Variants of a minibinder against clostridial aspartate kinase

The target was aspartate kinase from Clostridia.

Target sequence: MKIIESISVSEDITLFSLSDFPADISFVAGIFDKIAETGIDVDMISQFLPNGSHSGLSFTVSDDDFGGVLETATQLRAVNRKIKISVSSGNCKISISGADMKGRPGVAARVFKAAADAGSDIRMINTSETDISLLVVKADVDATVAAIKKEFE

Starting binder sequence: ESELLKLLKKLGNFDNAVKVLVKAIMKKYDISQKEAKLKLLDNFGFEVIDKTVPENLADVSDVDDEEADEVLKYMKDPKEAAEALKEFSANN

Backbone model:
Amino acid sequence: MKIIESISVSEDITLFSLSDFPADISFVAGIFDKIAETGIDVDMISQFLPNGSHSGLSFTVSDDDFGGVLETATQLRAVNRKIKISVSSGNCKISISGADMKGRPGVAARVFKAAADAGSDIRMINTSETDISLLVVKADVDATVAAIKKEFE
Amino acid sequence: ESELLKLLKKLGNFDNAVKVLVKAIMKKYDISQKEAKLKLLDNFGFEVIDKTVPENLADVSDVDDEEADEVLKYMKDPKEAAEALKEFSANN
């Protein structure tokens, strides 16, 4: 595990996904402004534009913040009635860190292959030069972590 | 303004309104807290993936039975509950 220095797991994570809203960064900024007003900590963020005119946005919060985000989402729906909202709670984030990942191609591909071979239901992926985060269902955590550890033995 | 909305406003905040509505739904349909939460969220128009909800969302253990019974008098179904809650949230 020299390339990977640590693997940690955060539990009790809610994934919110919003779709069918205008592809407009001002709208997205407005969403996060409202969430910030409530003091809610947003962790993982992913934006997806499947056809260039409609936007998909996913983000994670603690399960403890579900109620506050639900209230915010209800306020957004009151203004933009076509927004589709889906929610999944009790997810886990697997964080894989290592300074030696920087500048080393193929590390993420090896991580994703290991997770895929374990049959993991990966709900979201964030990466940086030294960190790879996977959001998975709780049932998949142990197998996913074991597969990643084995890959980087 | 509906009588249900007036009652929800007396409950003070969104979180308490959700708790009382969940308990009223439990009583009306004789279903679990989890099932009642899912019914309410479905009528919001949210898709709840894997039927997962946080345990601490709308924990009804400390909800006053009298408050839930009063809500039951005015709540026709979970759709009306969700609409009243949306209207409550929009006025904050």

All structures and outcomes below were computed with a structural model and, though plausible, have not been checked by experiment.

The first variant, Leu41Asp in the binder's third helix, was predicted to destabilize the complex. Leucine had rested against target Leu70, whereas the aspartate variant could not be placed reliably on the target. Putting a charge against a hydrophobic side chain was the likely cost.

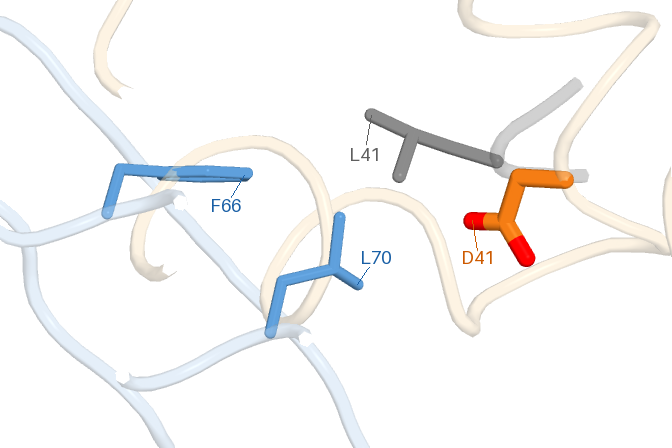
Leu41Asp laid onto the earlier pose near target Phe66 and Leu70, with the old side chain gray, the new one orange and target residues blue. In every panel, a dashed line is a polar contact in that particular model; the text goes by what most predictions agree on, which may be fewer bonds.

Thr52His, in a binder loop, left the ranking about the same. Both side chains lay against target Ser89, and both residues formed a hydrogen bond with it, so histidine seemed to do much the same job. Threonine stayed.

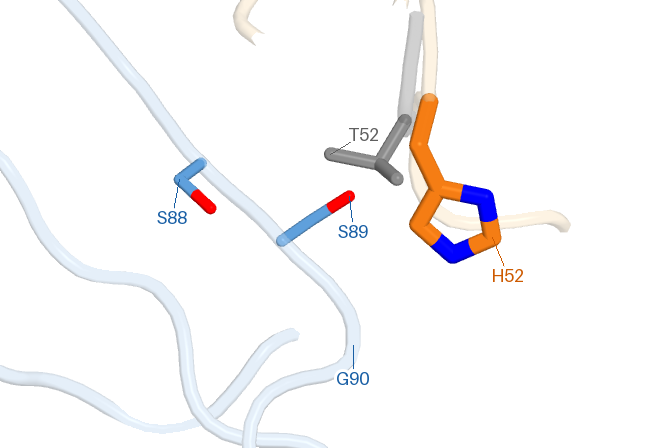
Thr52His beside target Ser88, Ser89 and Gly90.

In the binder's fifth helix, Ser89His was predicted to be harmless. Serine had only grazed target Glu71, Thr74 and Gln75, while histidine contacted Glu71 and Gln75 and hydrogen-bonded to the former. Two other changes may have offset this: binder Asp15 came near the likewise negative Glu71, and binder Gly45 lost its backbone hydrogen bond to target Arg77. The mutation was not kept.

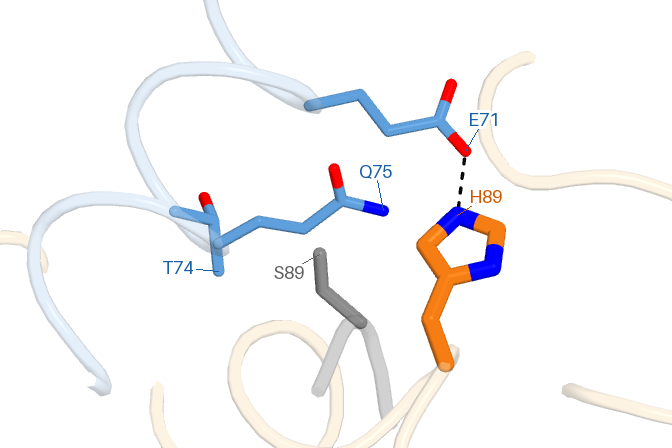
Binder Ser89His with target Glu71, Thr74 and Gln75.

Leu41Lys ranked lower than the starting design. As with aspartate, no dependable binding arrangement emerged. Charges of both signs had now fared poorly, suggesting that the position facing target Leu70 needed a nonpolar side chain.

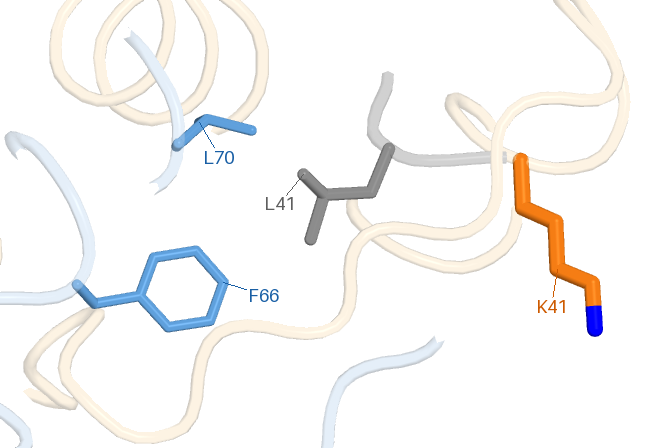
Leu41Lys laid onto the earlier pose near target Phe66 and Leu70.

The binder mutation Ser89Gln was computed to be unfavorable. Serine's light contact with the target helix gave way to a complex of uncertain geometry. The contacts offered no explanation, and bulk alone seemed an unlikely cause because histidine had been tolerated.

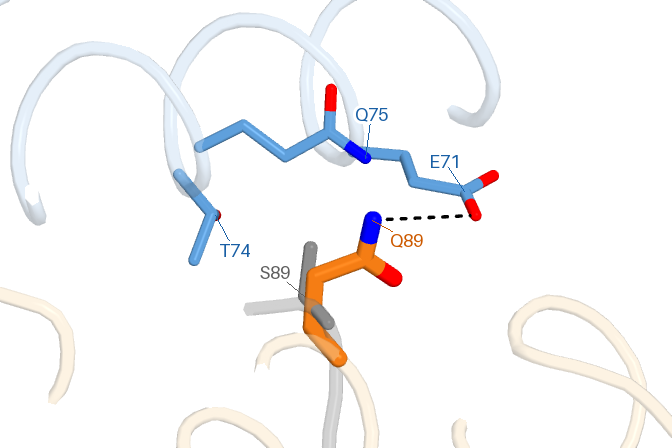
Binder Ser89Gln with target Glu71, Thr74 and Gln75.

Asn56Asp made little difference to the ranking and was set aside. This loop asparagine had hydrogen-bonded to target Asp64, and aspartate replaced that bond with a close pair of negative charges. A new hydrogen bond from binder Glu47 to target Ser86 may have compensated.

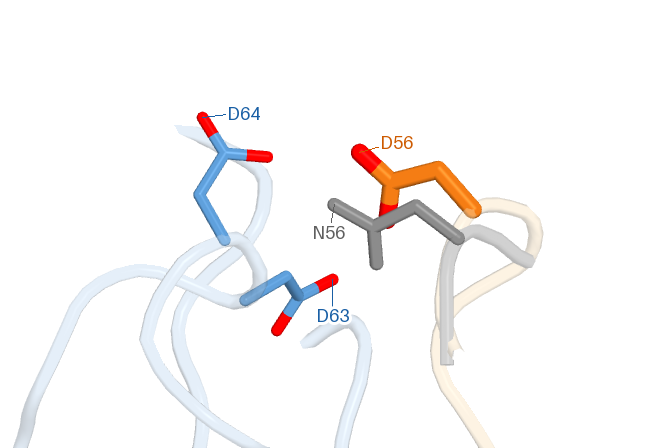
Asn56Asp near target Asp63 and Asp64.

Ser89Ala in the binder was predicted to stabilize the complex, and this variant became the working design. Alanine settled against target Thr74 and made a backbone hydrogen bond to target Gln75, while binder Phe46 gained contact with target Ala73. Alanine favors helices more than serine does, and its small nonpolar side chain probably let the two helices meet more snugly.

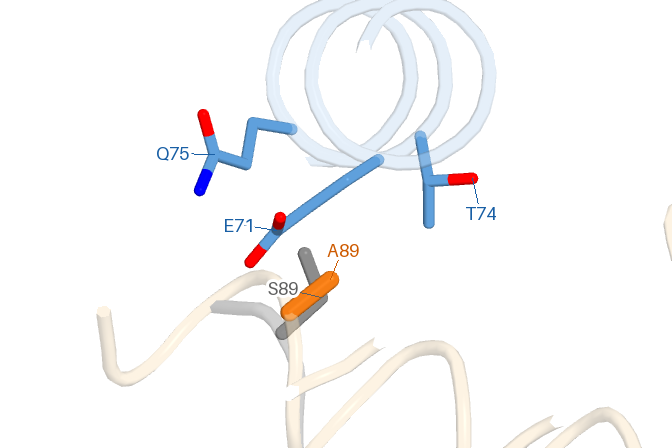
Binder Ser89Ala with target Glu71, Thr74 and Gln75.

Adding Phe44Leu in the third helix gave a variant that ranked higher, and the mutation was carried forward. Leucine kept the backbone hydrogen bond to target Arg77 but gave up the ring's contacts with target Leu70 and Thr74. Elsewhere, binder Phe14 reached Thr74 and binder Ala89 closed against target Gln75, although binder Gly45 lost its bond to Arg77 and binder Lys86 approached that residue's positive charge. The smaller side chain may have let its neighbors fit better, but these mixed changes did not clearly explain the gain.

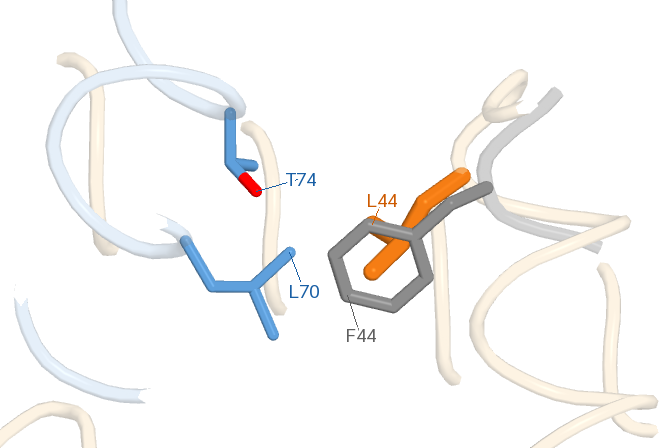
Phe44Leu beside target Leu70 and Thr74.

Gly45Phe was predicted to be harmful. The loop glycine had scarcely met target Arg77 and Ile85, whereas phenylalanine reached target Leu70, Ala73, Ile85 and Val87. Its binder neighbor Phe46, however, lost Leu70, Ala73 and Arg77, and instead touched target Lys84 and formed a backbone hydrogen bond with Ile85. The new ring apparently displaced one that had already filled this patch well.

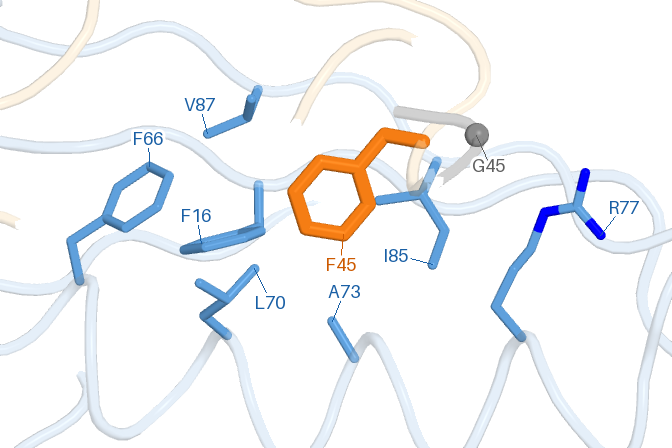
Gly45Phe among target Phe66, Leu70, Ala73, Arg77, Ile85 and Val87.

At the next loop position, Phe46Met was computed to be about neutral. Methionine retained the contacts with target Leu70, Ala73 and Ile85 but not those with Thr74 and Arg77, which suggested that covering the hydrophobic part of the patch mattered most. The working design kept phenylalanine.

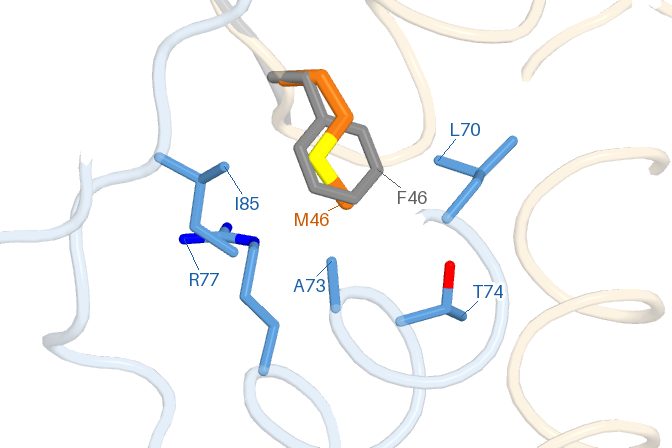
Phe46Met with target Leu70, Ala73, Thr74, Arg77 and Ile85.

Val48Arg ranked far lower than the working design. The loop valine had sat against Val87 in a target strand, which arginine hardly reached. The backbone hydrogen bond to target Arg77 also shifted from binder Leu44 to Gly45, and binder Asp50 gained a hydrogen bond to target Ser88. A long, charged side chain was probably a poor substitute in this compact hydrophobic contact.

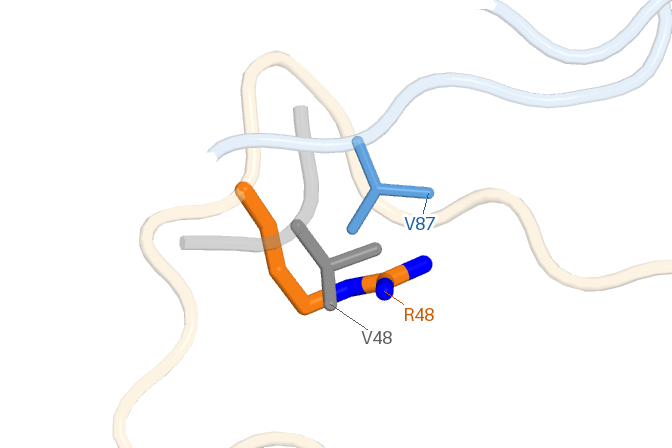
Val48Arg beside target Val87.

Further along the loop, Pro54Asp was predicted to destabilize the complex. Proline had touched target Asp63, Phe66 and Ser89, but aspartate held no lasting contact. The loop rearranged, with binder Val53 meeting target Phe66 and Val87, and binder Thr52 losing its packing against target Ser89 while hydrogen-bonding to it differently. Loss of proline's rigidity and repulsion from Asp63 were both plausible causes.

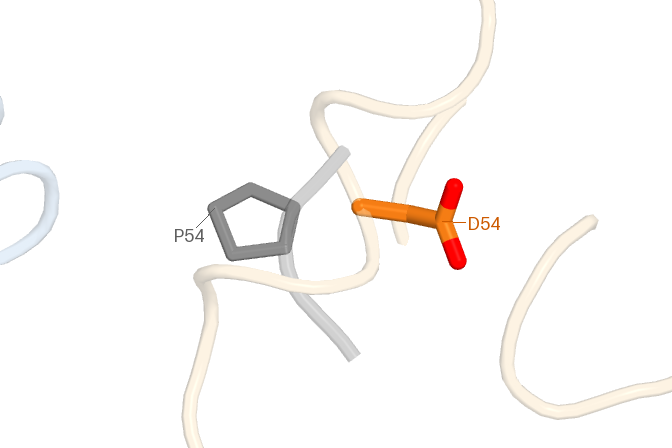
Pro54Asp with the old binder laid onto the new pose and no target residue close enough to draw.

Lys86Met, in the fifth helix, was computed to be favorable and joined the working design. Lysine had touched target Thr74 while holding its positive charge near target Arg77. Methionine lay along Thr74, Arg77, Ala78 and Arg81 of the target, and binder Glu83 gained a salt bridge to Arg81. The benefit probably came from removing repulsion while offering a flexible nonpolar chain to the arginines' aliphatic stems.

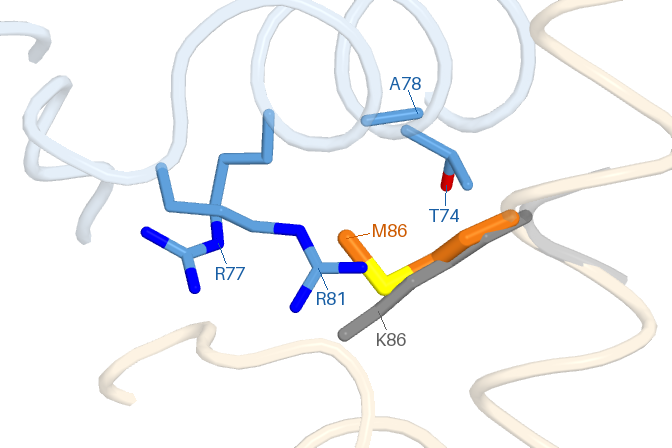
Lys86Met with target Thr74, Arg77, Ala78 and Arg81.

Phe14Gly, in the second helix, was predicted to be very harmful. The ring had covered target Leu70, Glu71 and Thr74, and glycine left only a faint contact with Glu71. This likely opened a gap in the interface, and glycine's flexibility may also have weakened the binder helix.

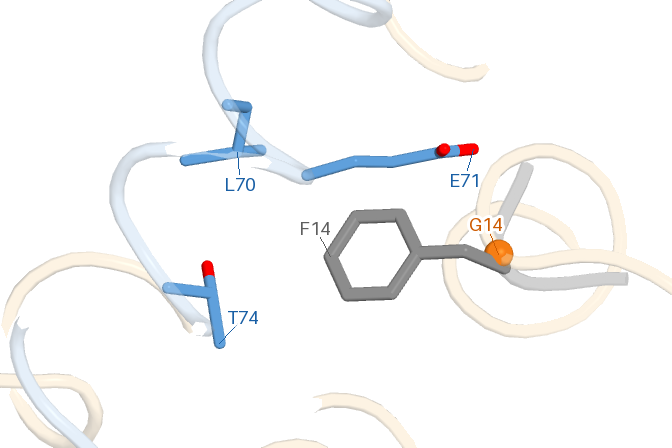
Phe14Gly near target Leu70, Glu71 and Thr74.

The loop mutation Leu57Phe was predicted to be helpful and was kept. Leucine had contacted only target Phe66, while phenylalanine extended to Gly67 and Leu70 on the same helix. Because glycine has no side chain, Gly67 presumably left room for the broad ring to lie close.

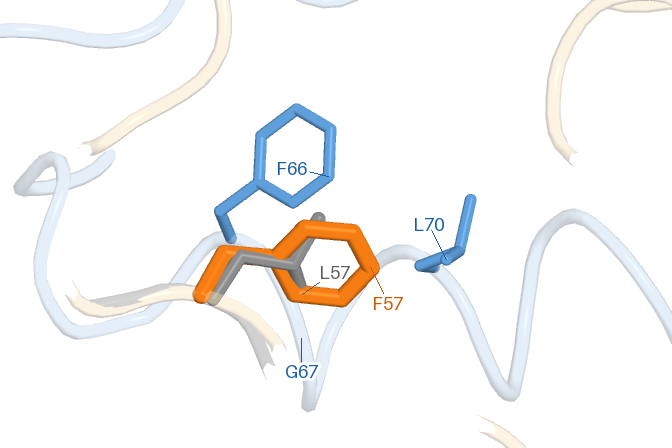
Leu57Phe beside target Phe66, Gly67 and Leu70.

The best design overall combined Phe44Leu, Leu57Phe, Lys86Met and Ser89Ala. It ranked far higher than the start, and its interface was predicted with confidence.

Final binder sequence: ESELLKLLKKLGNFDNAVKVLVKAIMKKYDISQKEAKLKLLDNLGFEVIDKTVPENFADVSDVDDEEADEVLKYMKDPKEAAEALMEFAANN

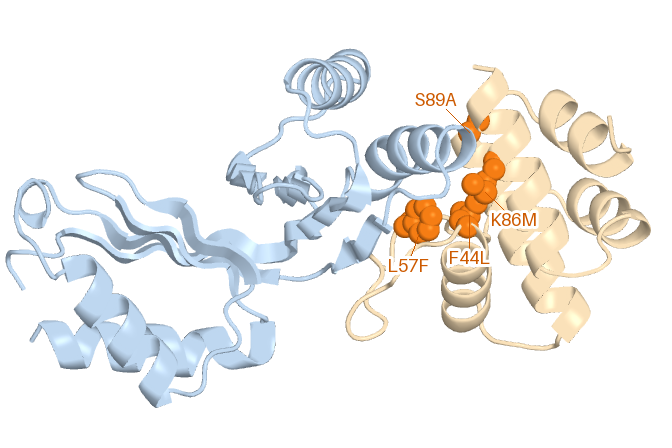
The final complex, with the target pale blue, the binder pale orange and side chains that differ from the start as orange spheres.

Overall, the predictions favored hydrophobic cover for the target helix around Leu70. In the binder, this meant aromatic rings at positions 14 and 57, leucine at 41, and phenylalanine or methionine at 46. Further along that helix, they preferred methionine to lysine at binder position 86 and alanine at 89. Larger was not always better, since leucine outranked phenylalanine at 44, as did glycine at 45.

Along the target strand, the favored design paired the backbone of binder Glu47 and Ile49 with the target's, and set a compact nonpolar Val48 against target Val87. It also kept binder Pro54 against target Phe66. Salt bridges joined binder Asp50 and Glu83 to target Arg123 and Arg81, respectively, though neither was tested alone, and binder positions 52 and 56 each tolerated a polar replacement. The predictions argued against charge at binder positions 41, 48 and 54, glutamine at 89, removing the ring at 14, and crowding Phe46 out of its patch.